User: The target is the anti-sigma factor antagonist from Actinoplanes.

Target sequence: MLPAPLWSAQVAAHDHTHTVTITGELDLHGADALRLLLIAELDTGDLSTVIADLADVTFLDSAALGALIRAYQHADDTGRQFLVRNPSRPVQRILEITGVNDILNPPADIKE

Starting nanobody, numbered sequentially along the chain: QVQLVESGGGLVQAGGSLRLSCAASRRTDSISVMAWFRQAPGKEREFVAKINIYDGRTTYGDSVKGRFTISRDNAEYLVYLQMDSLKPEDTAVYYCAAVWRKPVGDTYEVYVYWGQGTQVTVSS

Computed backbone of the complex, before any changes:
Amino acid sequence: MLPAPLWSAQVAAHDHTHTVTITGELDLHGADALRLLLIAELDTGDLSTVIADLADVTFLDSAALGALIRAYQHADDTGRQFLVRNPSRPVQRILEITGVNDILNPPADIKE
Amino acid sequence: QVQLVESGGGLVQAGGSLRLSCAASRRTDSISVMAWFRQAPGKEREFVAKINIYDGRTTYGDSVKGRFTISRDNAEYLVYLQMDSLKPEDTAVYYCAAVWRKPVGDTYEVYVYWGQGTQVTVSS
């Protein structure tokens, strides 16, 4: 008997970009599944970019953040791109405090 | 809906080998990736290996690279983890996981299913 998951993911493919829309609470128990899911998308044949859309993520702890960082490292090692987009204010704060926001979620309009 | 059953765990001496199996009991045509994770007592669960069911591409965790091999059966319903050159540090409960895709219009929902685990103990 498995409890209902605290989060879900839906993937839409547009050209060579897969957008993974994540909904719910991401914590230690979901971090390994998130890492596996993102690596699986990054290993898709004709893909160049995976975007994790965090707009509906209500909670993210250090283990889930580690999963995002591992996906970034995997993308970098394999010549792909991994980005996060649309973090909520609490999640954005976590990305900034931990110092990974510029890598995972670079500001789109910083350049003049 | 999808049940994963691990087998092949046990007690083995350091330097020895062990082969784990993971069988998906139902619905295998929507499984895109299968993987192994492990958890030692008092530690966080650790990625071990994954295999893409469609093309056979594999990825390994750094601590097992070169010693462990993930493979699939010709029947596509079984995944194996061959563990060679085992060390006491490999002692853990090993969990099988599967990534399942459910089409929803022009998108798909993604689910990850877990087995209940099999104990591997490596003695000195």
């Amino acid at each position: 008997m498995l409890p209902a998951p605290l989060w879900s993911a839906q993937v839409a493919a547009h050209d060579h970009t897969h957008t993974v829309t994540i909904t719910g609470e991401l914590d230690l128990h979901g971090a390994d599944a998130l890492r596996l899911l993102l690596i699986a998308e990054l290993d898709t044949g004709d893909l160049s970019t995976v975007i994790a859309d965090l707009a509906d993520v209500t909670f993210l702890d250090s283990a889930a953040l580690g999963a995002l960082i591992r996906a970034y490292q995997h993308a970098d090692d394999t010549g792909r791109q991994f980005l996060v987009r649309n973090p909520s204010r609490p999640v954005q704060r976590i990305l900034e405090i931990t110092g990974v926001n510029d890598i995972l979620n670079p500001p789109a309009d910083i350049k003049e | 809906q999808v049940q994963l059953v691990e087998s092949g765990g046990g007690l083995v001496q350091a330097g020895g080998s062990l082969r784990l199996s993971c069988a998906a009991s139902r619905r295998t045509d929507s499984i895109s990736v299968m993987a192994w994770f492990r958890q030692a007592p008092g530690k966080e669960r650790e990625f071990v290996a994954k295999i893409n069911i469609y093309d056979g591409r594999t990825t390994y965790g750094d601590s097992v690279k070169g010693r462990f091999t993930i493979s699939r059966d010709n029947a596509e319903y079984l995944v194996y983890l061959q563990m060679d050159s085992l060390k006491p540090e490999d002692t853990a409960v090993y969990y099988c996981a599967a990534v399942w895709r459910k089409p929803v219009g022009d998108t798909y929902e993604v689910y990850v299913y877990w087995g209940q685990g099999t104990q591997v103990t490596v003695s000195s």

Expert: All structures and outcomes here are model predictions, so experiments might show different effects on binding.

User: The first trial is A35I/Y108I on the starting binder. Give me a call: keep, cut, or indifferent?

Expert: Cut; predicted binding worsens sharply. Binder A35, in the framework-facing end of CDR1, originally rests against target L36. Y108, in CDR3, pairs backbones with target V11 and hydrogen-bonds to E41. The variant has no reliable placement on the target, so crowding at 35 is only a guess. The start remains the template, meaning the best design so far.

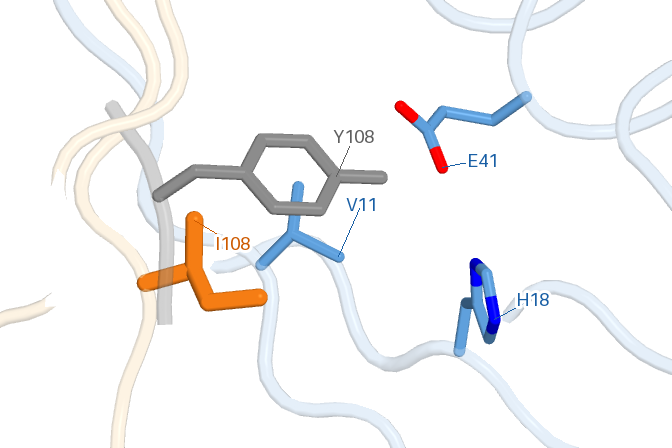
Y108I near target V11, H18 and E41, with the old side chain gray, the new one orange and target residues blue. These views use one predicted model apiece and draw its polar contacts as dashes; some don't hold up in repeat predictions, and the text doesn't count them.

User: Rate Y54R/P103K: helps, hurts, or neutral?

Expert: It helps predicted binding, and both edits enter the template. Neither position 54 in CDR2 nor 103 in CDR3 holds a steady target contact before or after, and binder R45 loses its packing against target D32. The contacts don't explain the gain, though added positive charge might suit a site bearing several acidic residues.

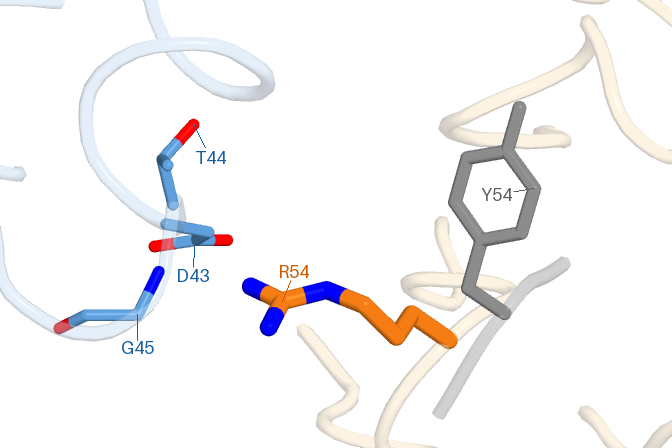
Y54R with target D43, T44 and G45.

User: Is the T28S/Y111A variant worse at binding than the template?

Expert: No, it's predicted to be better, so both edits carry forward. Neither position, in CDR1 and CDR3 respectively, touches the target steadily, but the neighbors shift. Binder V110 gains contact with target A9, V112 with L37, and R45 returns to D32, while Y108 leaves E41 and T107 leaves V11. Removing the tyrosine may let CDR3 settle differently, although the edits' effects can't be separated.

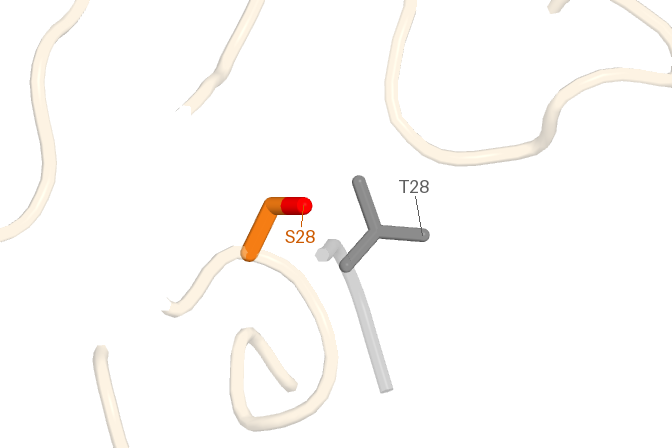
T28S, with no target residue close enough to draw.

User: Would D55E/V110L strengthen how the binder grips the target?

Expert: No, modelled binding stays roughly where it was, and the template stands. In CDR3, L110 keeps valine's backbone hydrogen bond to target A9 and its packing against A9, V11 and L37, suggesting room for a slightly larger aliphatic side chain. In CDR2, D55 has no steady partner, and the longer E55 only grazes target D43 and G45.

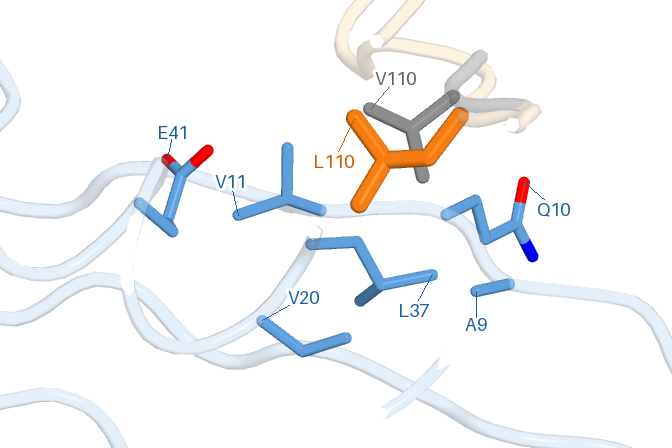
V110L with target A9, Q10, V11, V20, L37 and E41.

User: Any binding penalty from V33P/Y108L?

Expert: Yes, a large predicted penalty. In the template, CDR1's V33 sits against target A40, and Y108 pairs backbones with target V11. The variant finds no dependable pose. Proline could distort CDR1, while leucine should still permit backbone pairing, but neither edit is tested alone.

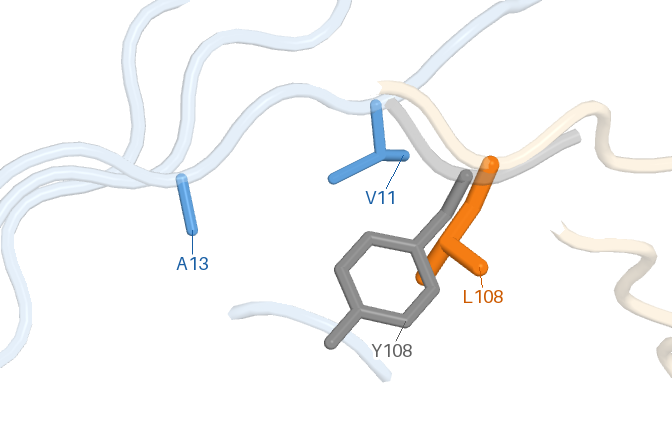
Y108L with target V11 and A13.

User: What's the call on R57W/V99P: keep, cut, or indifferent?

Expert: Cut; computed binding is far worse. R57, in CDR2, donates a hydrogen bond to the backbone of target D43, despite lying near the like-charged target R80. Tryptophan makes no steady contact there. In CDR3, P99 retains valine's contact with target L36 and adds A40, while binder V112 slides from L37 to L36. The lost hydrogen bond or a proline-strained loop could be responsible.

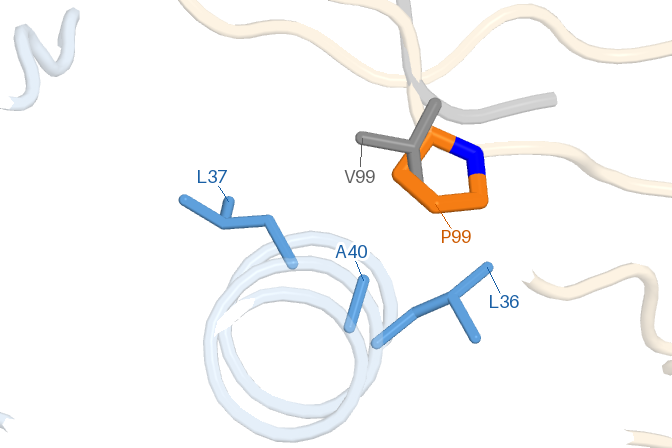
V99P with target L36, L37 and A40.

User: How does T107V/Y108D rate: helps, hurts, or neutral?

Expert: Neutral in the predictions, so it isn't adopted. Binder position 107 trades contact with target A12 for Q10, and V112 loses L37. D108 keeps the backbone bond to target V11 despite replacing an aromatic ring with a small acid. I infer that in this template, position 108 contributes mainly through its main chain.

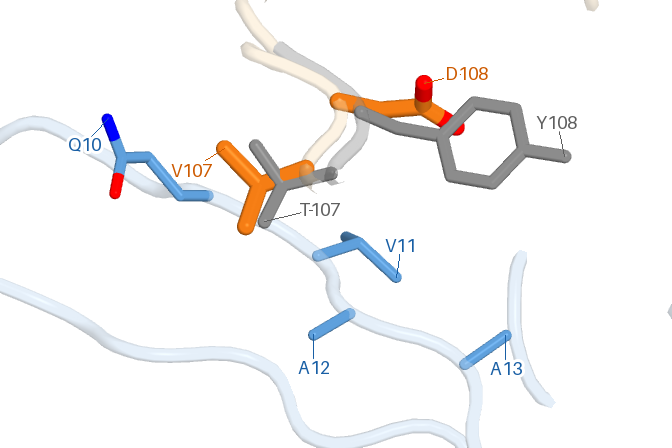
T107V/Y108D with target Q10, V11, A12 and A13.

User: Does A35V/R57I bind worse than the template?

Expert: Yes, it's predicted to be much worse. Binder V35 still meets target L36, but I57 cannot supply arginine's side-chain hydrogen bond to the D43 backbone. Packing also disappears between binder V33 and target A40, R45 and D32, and K50 and I39. Extra bulk at 35 may push the target helix away, compounding the loss at 57.

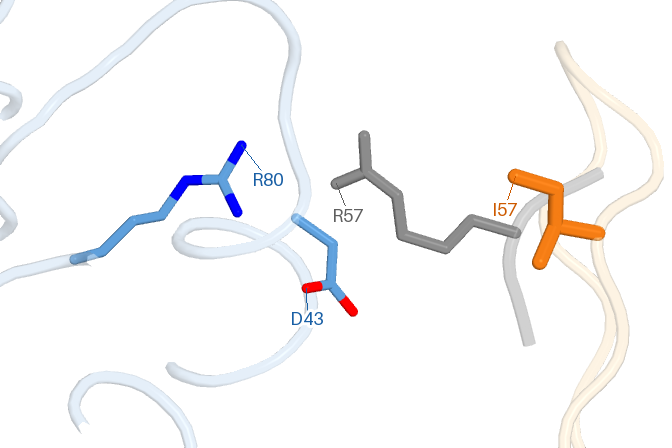
R57I with target D43 and R80.

User: Would K50R/R101N tighten the grip?

Expert: No, it greatly weakens the modelled grip. K50 in CDR2 forms a salt bridge with target D43, and R101 in CDR3 forms one with target E41. R50 still lies along L36 and I39 but misses its bridge, while uncharged N101 only brushes E41. Binder Y108 regains E41, yet F37, V110 and V112 shed hydrophobic contacts. The broken charge pairs are a likely cause, and retaining a positive charge at 50 doesn't guarantee the geometry.

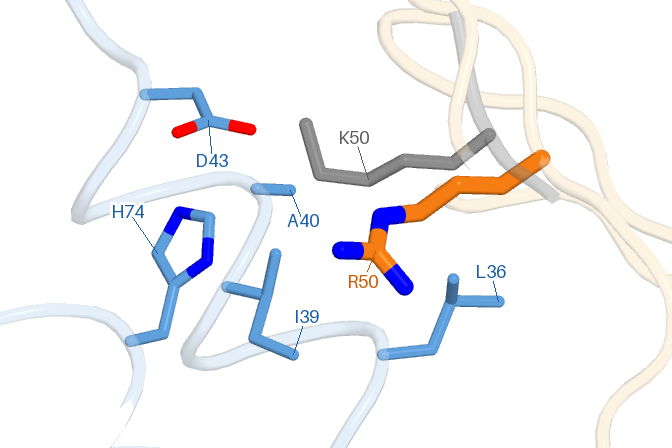
K50R with target L36, I39, A40, D43 and H74.

User: Is there a binding penalty from A35N/R57N?

Expert: Yes, a heavy one is predicted. Binder N35 stays against target L36, placing a polar amide beside a hydrophobic side chain. N57 loses the bond to the target's D43 backbone, presumably because it is too short. Binder F37 and R45 also lose their packing against target D32, and K50 against I39, as V112 and W114 pick up L36.

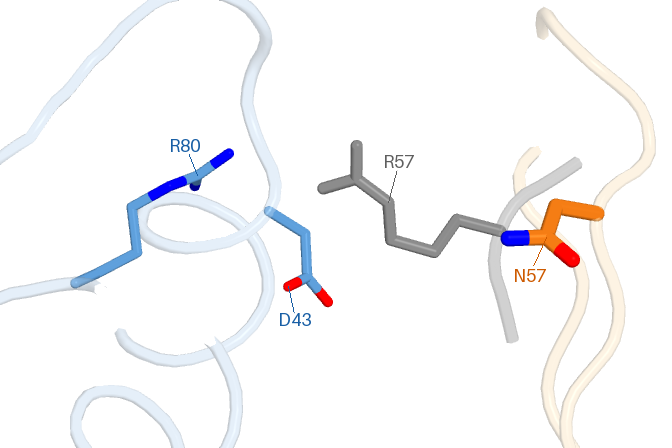
R57N with target D43 and R80.

User: Keep, cut, or indifferent on R57W/Y108V?

Expert: Cut; expected binding worsens. Binder V108 preserves the backbone pairing with target V11, though V110 loses its packing against A9. W57 only skims target D43, without arginine's hydrogen bond. Since 108 tolerates aspartate in an earlier pair, R57W is the likelier culprit. The drop is smaller than with R57W/V99P, hinting that the proline carries its own cost.

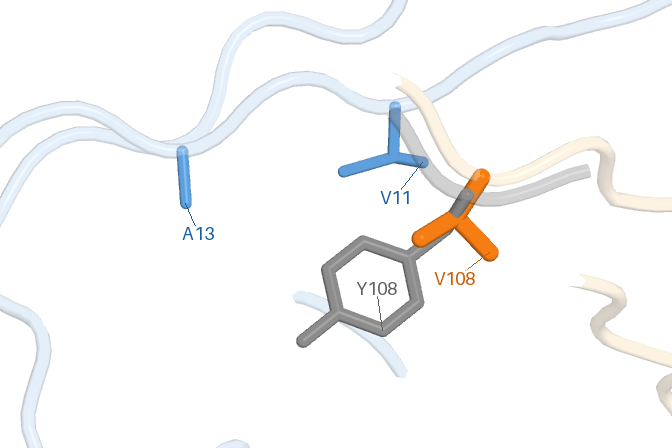
Y108V with target V11 and A13.

User: Rate A35M/K50R for me: helps, hurts, or neutral?

Expert: It hurts predicted binding badly. In the template, binder A35 and K50 both touch target L36, and K50 also reaches I39 and D43. With both enlarged, the complex can't be placed with confidence. Overcrowding around L36 is plausible, but there are no new contacts to check that against.

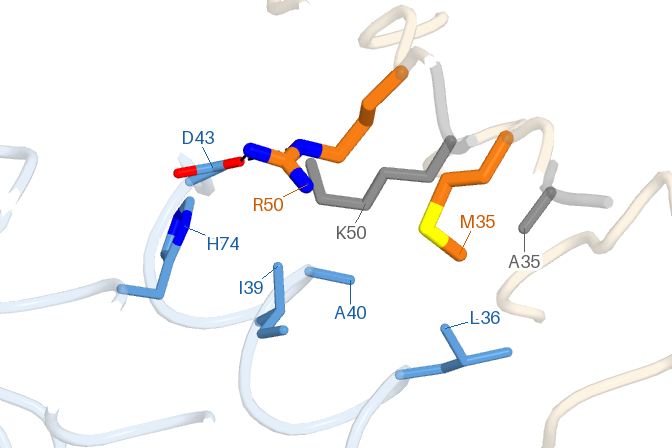
A35M/K50R with target L36, I39, A40, D43 and H74.

User: Is R57K/V112N a worse binder than the template?

Expert: Yes, far worse by prediction. Binder K57 remains near the positive target R80 but loses the D43 backbone bond, apparently keeping the repulsion without the reward. In CDR3, V112 touches target A33 and L37, whereas polar N112 touches A33 and L36, probably a poor match for that hydrophobic patch. Binder A35 also loses target L36, and F37 loses D32.

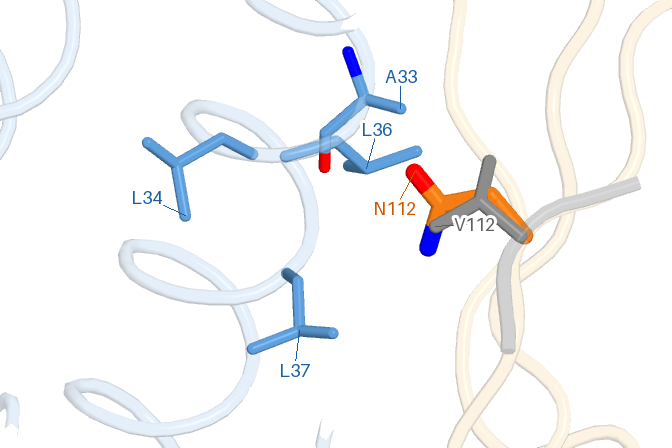
V112N with target A33, L34, L36 and L37.

User: Would V33D/V110F strengthen the binder's hold?

Expert: No, the computed hold is much weaker. Binder D33 has only a glancing contact with target A40, where valine sits snugly. F110 still touches target V11 and L37 but loses both its packing and its backbone bond with A9. Leucine preserves that bond, so the ring may be too bulky for the strands to stay paired. A new hydrogen bond from binder T59 to target D43 doesn't compensate.

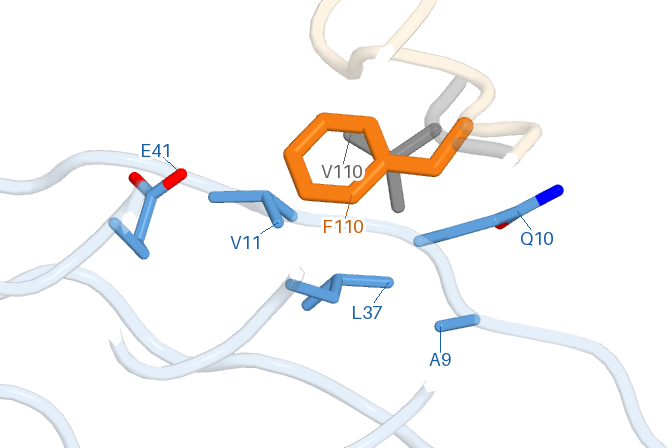
V110F with target A9, Q10, V11, L37 and E41.

User: Any penalty to binding from K50Y/D55K?

Expert: None predicted, and no bonus either, so the template stays. Binder Y50 keeps lysine's contacts with target L36 and I39 and replaces the D43 salt bridge with a hydrogen bond and packing. Position 55, previously unengaged, now hydrogen-bonds to the backbone of target T44, while binder R57 loses its bond to D43. The new bonds may offset the old, suggesting that this end of the helix can be held in more than one way.

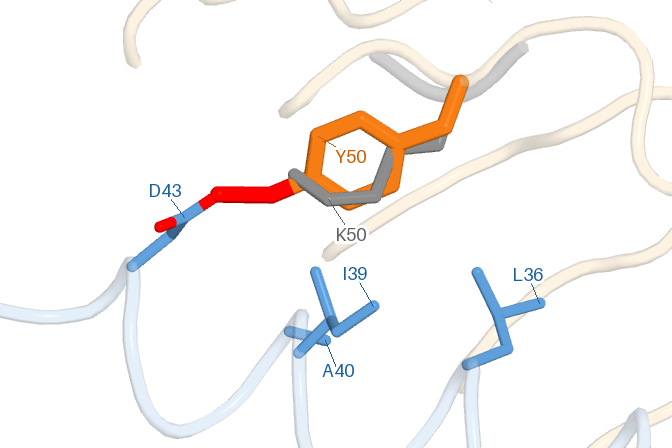
K50Y with target L36, I39, A40 and D43.

User: Give me a call on A97Y/R101Y: keep, cut, or indifferent?

Expert: Cut; predicted binding falls steeply. Binder A97, at the base of CDR3, makes only slight contact with target L36, and R101 bridges to target E41. The variant has no trustworthy pose. Tyrosine cannot reproduce that charge pair, and a ring at 97 may not fit, but the blame can't be divided.

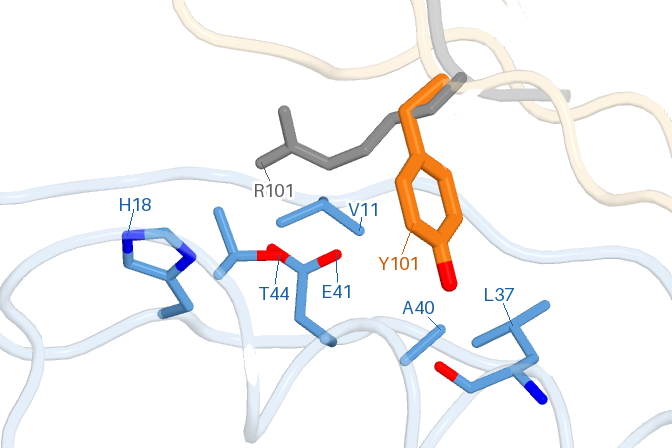
R101Y, laid onto the earlier design's pose, with target V11, H18, L37, A40, E41 and T44.

User: Which design comes out best overall?

Expert: The template carrying T28S/Y54R/P103K/Y111A. It is predicted to bind far better than the start, with a confidently modelled interface, although none of those positions steadily contacts the target.

Final sequence: QVQLVESGGGLVQAGGSLRLSCAASRRSDSISVMAWFRQAPGKEREFVAKINIRDGRTTYGDSVKGRFTISRDNAEYLVYLQMDSLKPEDTAVYYCAAVWRKKVGDTYEVAVYWGQGTQVTVSS

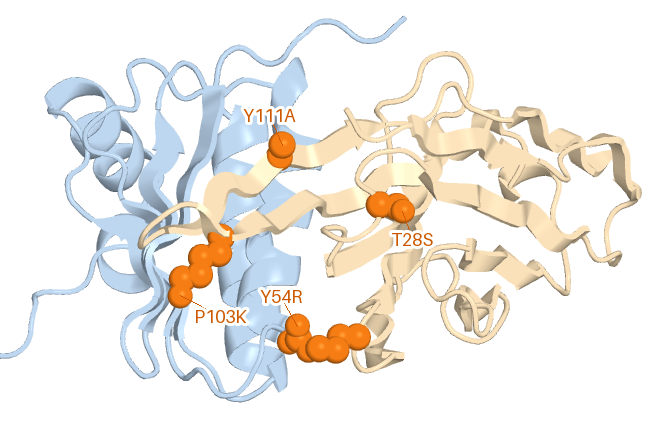
The whole final complex, target pale blue and binder pale orange, with side chains that differ from the start as orange spheres.

User: What does this target want from a binder?

Expert: The predictions favor a close, largely hydrophobic fit along the target helix from D32 to D43. Binder V33, A35, V99 and V112 cover target A33, L36, L37 and A40, supported by framework residues F37, R45, F47 and W114. Small nonpolar side chains seem to suit the loop positions, especially alanine at 35.

They also favor CDR3 pairing backbones with the target strand at A9 and V11. Binder 110 accepts valine or leucine, while the side chain at 108 appears less critical.

For the polar contacts, they favor arginine at binder 101 for target E41, arginine at 57 for the D43 backbone, and lysine at 50 for the D43 side chain, with tyrosine comparable when accompanied by K55.

Because every trial combines edits, the warnings are inferences. The predictions argue against bulk at binder 35 or 97, proline at 33 or 99, polar residues at 33 or 112, phenylalanine at 110, arginine at 50, and replacing R57 or R101. They favor preserving that contact surface and making changes just outside it.